# A Nanobody Interface on an AdoMet Activation Domain

The surface covered by this nanobody is a patch of helices and adjoining loops, where aromatic and aliphatic side chains lie among charged ones. It belongs to an AdoMet activation domain-containing protein from Spirochaetota.

Target sequence: MEVLLSVEEVLPSLDRTIKGMGYRANSMEPYFIVLAQKGLENAGSLIGPRGIYVEYELKAVSRNEGYFIIGDRKFYPGPRILDRLATARYIVAFAVTIGAEIGLRIRGLAEQGAPVEAYMLDFIAGLAADNVAEAVQRRAETDAATRGLGCTERFSPGYCGWPVAAQKTLFSLLPPNPCGISLNASSMMTPEKSVSGVFGTGPGMGRKAYGCGGCDKENCPERRRMT

Starting nanobody: EVQLVESGGGLVQPGGSLRLSCAASGFTFSRHLIAWFRQAPGKEREGVSGIISSSGITYYADSVKGRFTISSDNAKNTVYLQMNSLRPEDTAVYYCARVGPLRGGSNFLDLFSYWGKGTLVTVSS

A model of the two together, with the target as the first chain:
């Protein structure tokens, strides 16, 4: 199901942007606040938020062999993710993006000798992509709630011990080129500011604080949210 | 506490190479903009190159494009500047810096609040 998303819905606030970069609003000079505002305006004109999700019945789980099955596809997400998903009734596969234009602008700014603007726009783009994934999950959570089902937190190939190579298998469960996203030979998404993954749904399920101590990726979305 | 320590400076002949290192402590630097600046005698400090290793974003001043390469080793919390085809005009004290709480000003330099002590590079025959 493709999700209708507005730019306003996913663009981070100025306050969230400043705090996310590690600054307090009262300690930032007016000039840099203006640059952050311009970065948000730039992002607002450049992002094209799109998201899709597909629900699959959890067909099988083997804790001993370390896999779960949805559709005709087997996944080996590692013991932590498997434990969270093993009691799900359904698993939702998703993919989201904010489009390619913002990545081109960020690289252009860096090449043109505007690294501050590039840094701010890159940071804003990361927050926006995360907000698209959150918006898609909330839509799916609303749908699941009509059936009395809760949802887990999101899990992604390439994070927390789940090999990035599983991304190709995940994309086989989505429509072709979902939201205009493609994978290269290394299973990396184009556009760069894209997120894919899964979450489980089932009776009594809810989001848990993800244990960042077991994830060694610096760009882990769950780690950023917890801190 | 945030600390940045440069090393690798020295005397080199024109056309030679040097590799500068910036060892960081007190933070995980992959999410921050870290940059090299240089200051020649009698001149203002100028940006040379910068990196945000988590996003793959790099920047180079026009005067060093094609000759210098910035890179990072996140496991060692270290940023490198490989300087090739060195010229006498590259002679300067080189500083490593990280963005931080802004204190004042409107220049690119003013974005950087944490600085190393610098390492001298002399390109001379």

All structures are computed models, so every effect on binding is a prediction rather than a measurement. Numbering is sequential along each chain, not by an antibody scheme. Each candidate mutates the best design so far.

## The loops facing the target helices

The first candidate combines p.Ile57Leu in CDR2 with p.Ser106Leu in CDR3, whose original residues rest against target Ile106 and Tyr31, respectively. Predicted binding is diminished. No reliable pose emerges, so altered branching at 57 and added bulk at 106 both remain possible causes.

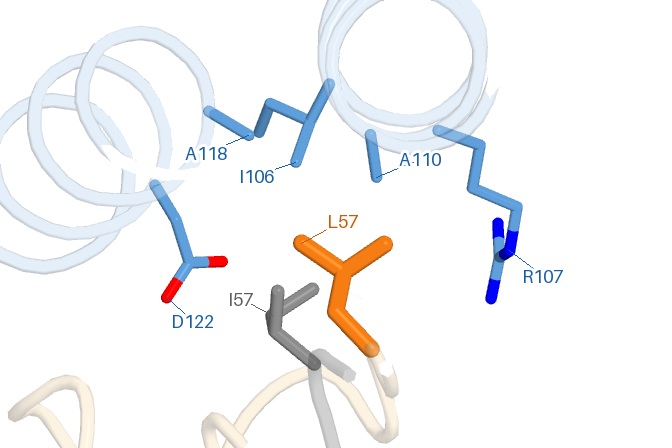
The p.Ile57Leu site, with the old side chain gray, the new one orange, and target residues including Ile106 and Arg107 blue. Throughout, dashed lines are the polar contacts of just the one model drawn; only those that persist from model to model count as bonds in the text.

Next, p.Arg31Leu replaces a CDR1 arginine grazing target Tyr119 and Phe123, while p.Pro101Tyr replaces a CDR3 proline lying against target Tyr23. Compared with the starting design, the variant is predicted to bind more weakly. Its placement is uncertain, but losing proline's rigid ring may loosen CDR3.

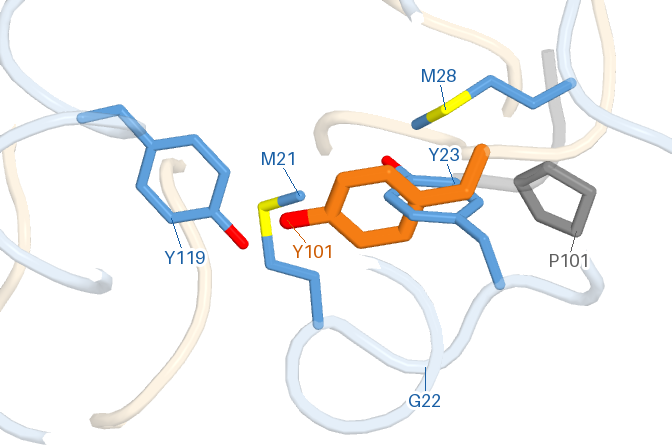
The p.Pro101Tyr variant overlaid on the earlier pose, near target Tyr23 and Met28.

The pair p.Tyr59Lys and p.Pro101Arg alters a CDR2 contact with target Pro115 and the same CDR3 contact with target Tyr23. In the model, this candidate performs worse than the starting design. It has no dependable pose; flexible, charged chains are plausibly poor substitutes for rings on this largely nonpolar surface.

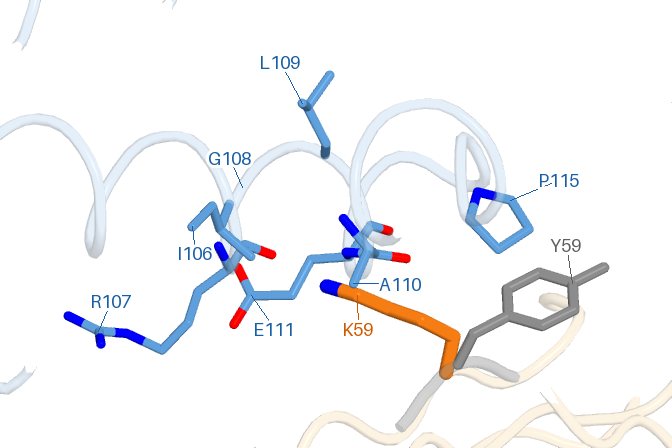
The p.Tyr59Lys variant overlaid on the earlier pose, near target Ala110, Glu111 and Pro115.

With p.Leu33Phe, at a CDR1 position touching target Tyr119, comes p.Tyr59Gly, which removes the ring beside target Pro115. Predicted binding goes down. The binder cannot be placed reliably. Phenylalanine may crowd the interface or glycine may leave a gap, but neither change is isolated.

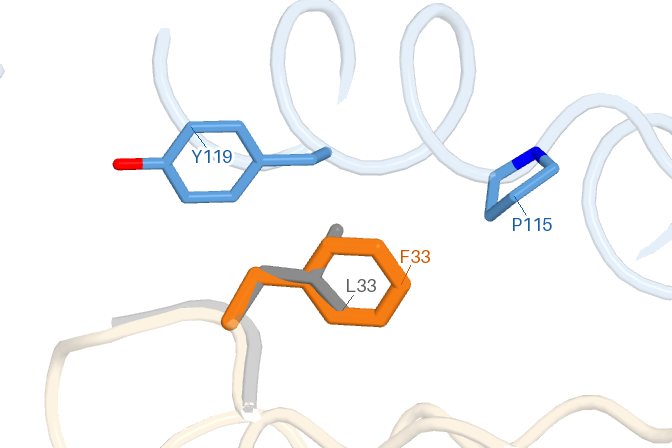
The p.Leu33Phe variant overlaid on the earlier pose, beside target Pro115 and Tyr119.

## The CDR2 turn and the interface margins

The mutation p.Ser54Gly affects a CDR2 serine with no consistent target contact. With it in place, the binder is predicted to outbind the starting design, and Gly54 is carried forward. Glycine makes no consistent contact either, but the pose shifts, and hydrogen bonds disappear between binder Ser55 and target Asp122 and between the binder's Gly100 backbone and target Tyr23. The contacts do not explain the gain; glycine's backbone freedom may ease the turn.

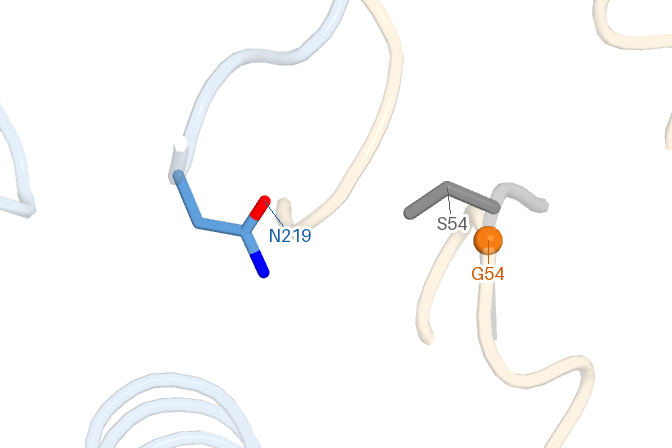
The p.Ser54Gly site with target Asn219.

In CDR3, p.Leu102Met replaces a leucine now resting on target Glu29 and Phe32. The computed strength of binding stays about the same, and leucine is retained. Methionine holds no lasting contact, suggesting that this packing contributes little.

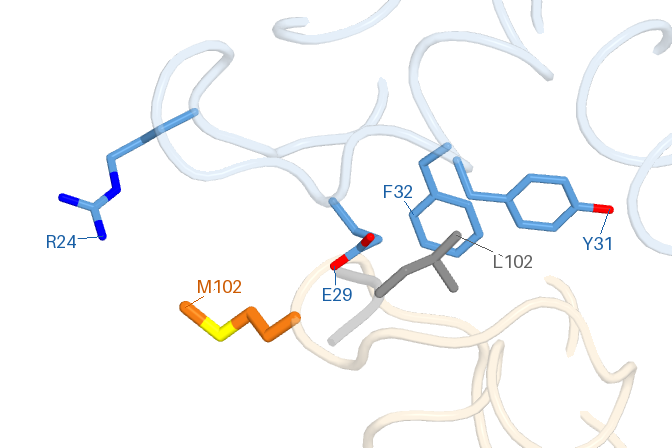
The p.Leu102Met site with target Glu29, Tyr31 and Phe32.

Here p.Arg31Gln is examined, at the CDR1 arginine that now lies against target Gly126. Predicted binding is greatly diminished. No trustworthy pose results. Together with the earlier leucine candidate, this suggests that arginine's reach or charge matters near the target's acidic residues.

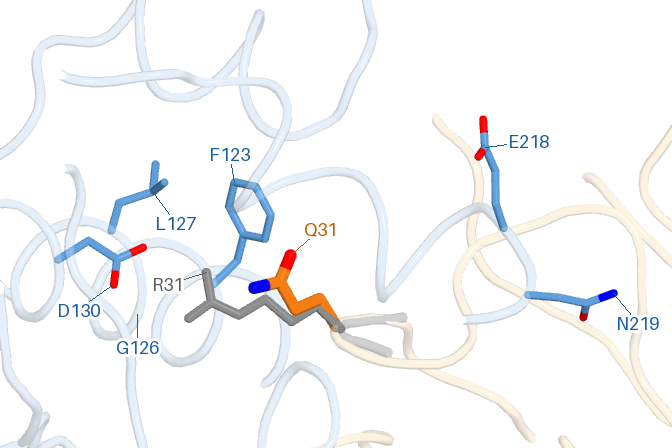
The p.Arg31Gln site with target Phe123, Gly126, Asp130 and Glu218.

The mutation p.Gly104Leu adds a side chain where CDR3 only brushes target Glu29. Relative to the best design so far, the variant is expected to bind more weakly. Leu104 gains a backbone hydrogen bond to that glutamate, so the cost may lie in restricting the loop or exposing a hydrophobic group.

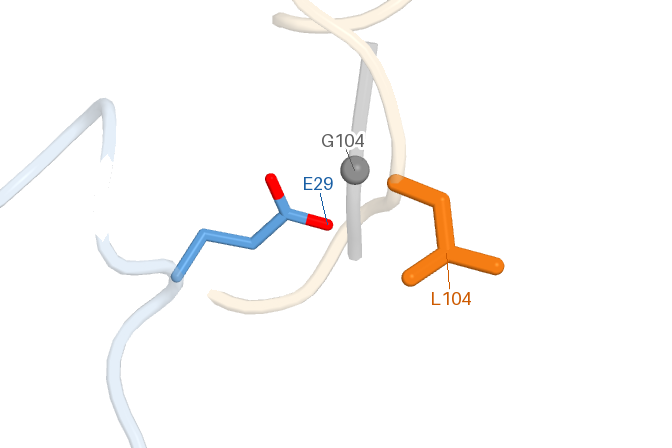
The p.Gly104Leu site with target Glu29.

In CDR2, p.Ser55His enlarges a serine in light contact with target Asp122. In the model, it performs far worse than the best design so far. The pose is unresolved, though an imidazole ring may be too bulky here.

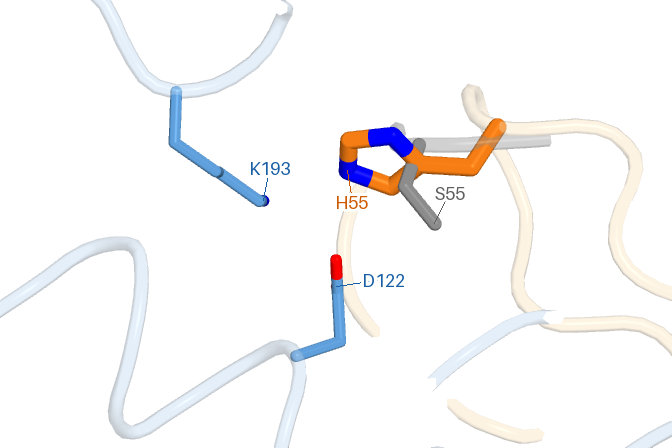
The p.Ser55His site with target Asp122 and Lys193.

The mutation p.Ile52Arg replaces a CDR2 residue nestled against target Ala118, Tyr119 and Asp122, while p.Arg103Asp reverses a CDR3 charge skimming target Ser27 and Glu29. Predicted binding goes down sharply. Without a reliable pose, burying a charge in place of isoleucine is a plausible cause, as is repulsion between binder Asp103 and target Glu29.

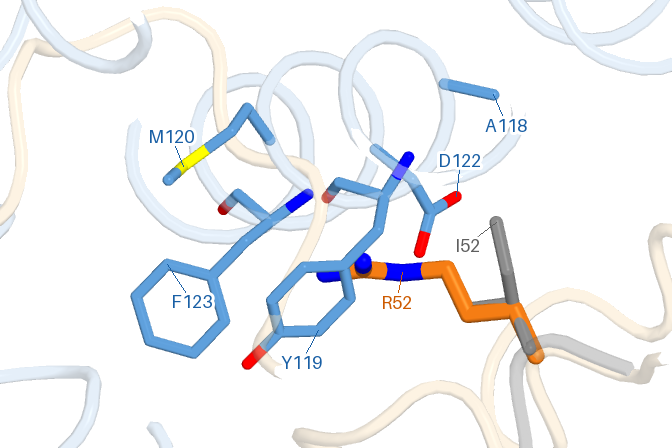
The p.Ile52Arg variant overlaid on the earlier pose, near target Ala118, Tyr119 and Asp122.

## The hydrophobic patch and its polar rim

The CDR3 mutation p.Phe108Met exchanges a ring that covers target Pro115 and Val116. With methionine in place, the binder is predicted to outbind the best design so far, and the change is kept. Met108 packs against target Pro115 alone, so the contacts offer no clear explanation.

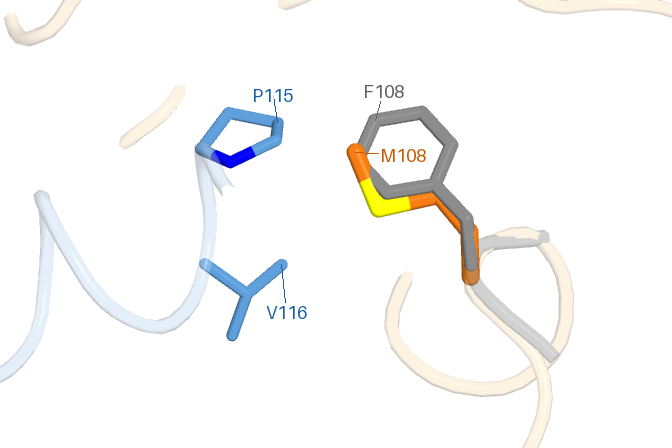
The p.Phe108Met site with target Pro115 and Val116.

Next, p.His32Tyr changes a CDR1 residue grazing target Tyr119, and p.Ser113Asp a CDR3 residue without a regular partner. The computed strength of binding grows, and both are carried forward. Tyr32 lightly touches target Met21, Tyr23 and Tyr119. Binder Val99 gains packing with target Val116, and binder Pro101 with target Met28 and Phe32. Meanwhile, binder Arg31 loses its backbone hydrogen bond to target Tyr119 and its packing with target Phe123, and binder Ile52 leaves target Ala118. Closer seating of CDR3 may outweigh these losses, although neither mutation can be credited alone.

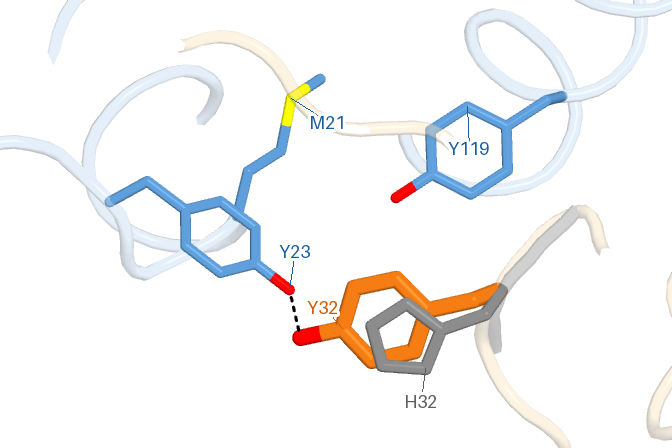
The p.His32Tyr site with target Met21, Tyr23 and Tyr119.

Here p.Tyr32Met removes that lightly touching ring, and p.Ser55Arg replaces a CDR2 serine again hydrogen-bonded to target Asp122. Predicted binding is diminished. Met32 brushes only target Tyr119. Arg55 packs against target Asp122 and forms salt bridges with it and target Glu192, but approaches the positive target Lys193. Repulsion, bulk or the missing tyrosine may offset the new bridges.

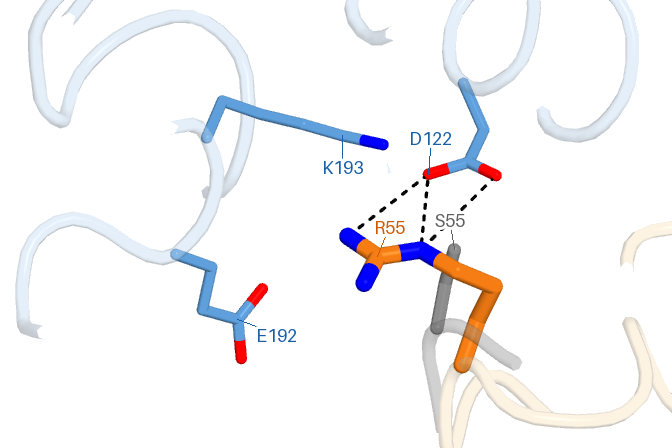
The p.Ser55Arg site with target Asp122, Glu192 and Lys193.

The mutation p.Gly100Pro alters a CDR3 glycine that just reaches target Phe32. Set against the best design so far, the variant is predicted to bind far more weakly. No convincing pose is found; proline probably forbids a backbone conformation that the loop needs.

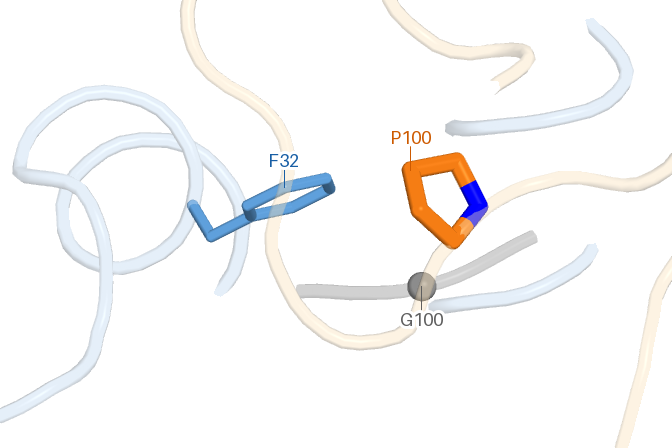
The p.Gly100Pro site with target Phe32.

The pair p.Thr28Tyr and p.Arg98Phe changes a CDR1 threonine lacking stable contacts and a CDR3 arginine hydrogen-bonded to target Tyr23. In the model, this candidate performs far worse than the best design so far. Tyr28 merely grazes target Arg223, Phe98 has no lasting partner, and the pose shifts. Binder Arg31 gains a salt bridge to target Asp122 but nears target Lys193, and binder Ile52 regains target Ala118. Binder Ser55 loses its hydrogen bond, and binder Val99 leaves target Phe32 and Val116, suggesting that CDR3 is unseated.

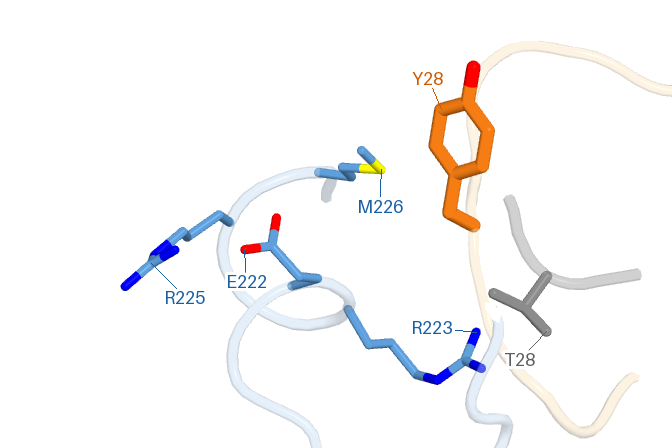
The p.Thr28Tyr site with target Glu222, Arg223 and Met226.

Within CDR3, p.Leu102Asn replaces a leucine now skimming target Tyr23 and Glu29, while p.Met108Phe restores the original residue against target Pro115. Predicted binding goes up, and both are kept. Asn102 brushes target Glu29, and Phe108 again covers target Pro115 and Val116. Hydrogen bonds appear from binder Ser30 to target Glu218, binder Tyr32 to the target's Met21 backbone, and the binder's Val99 backbone to target Tyr23. These may underlie the gain. Because methionine was favored earlier, phenylalanine cannot be assumed superior in itself.

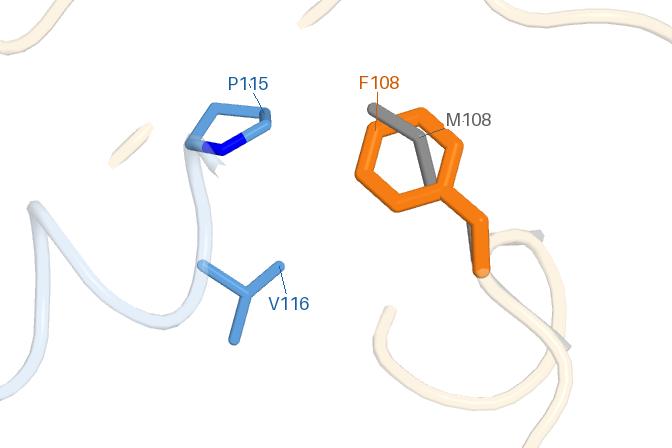
The p.Met108Phe site with target Pro115 and Val116.

## The assembled interface

This last candidate is the best overall, with a confidently modelled interface and far better predicted binding than the start. It carries p.His32Tyr, p.Ser54Gly, p.Leu102Asn and p.Ser113Asp.

Final nanobody: EVQLVESGGGLVQPGGSLRLSCAASGFTFSRYLIAWFRQAPGKEREGVSGIISGSGITYYADSVKGRFTISSDNAKNTVYLQMNSLRPEDTAVYYCARVGPNRGGSNFLDLFDYWGKGTLVTVSS

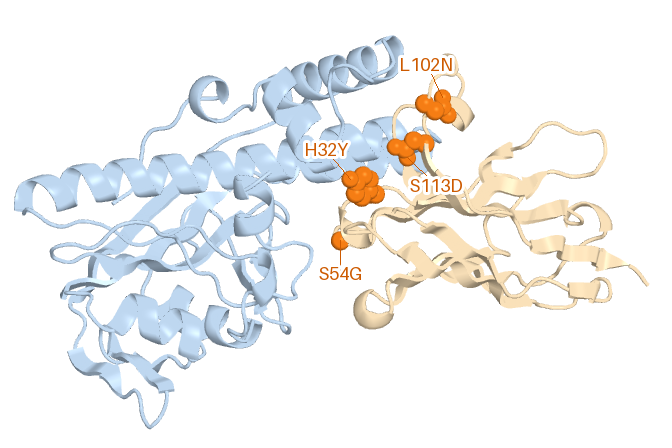
The final complex, with the target pale blue, the binder pale orange, and side chains differing from the start as orange spheres.

The predictions favor nonpolar and aromatic cover for the target's helices. Binder Leu33, Ile52 and Val99 surround target Tyr119, binder Ile57 meets target Ile106, and binder Tyr59, Phe108, Leu111 and Phe112 share the patch around target Pro115 and Val116. Methionine also serves at 108. Binder Pro101 fits against target Tyr23, Met28 and Phe32.

At the rim, they favor hydrogen bonding by binder Ser30, Arg31, Tyr32 and a small Ser55, with glycine at 54, 100 and 104; the Gly54 backbone ultimately bonds to target Asn219. They disfavor enlarging Ser55, replacing Arg31, or constraining those CDR3 glycines. Less certainly, since the evidence comes from paired mutations, they disfavor removing Arg98 or placing charges at binder positions 52, 59 and 101.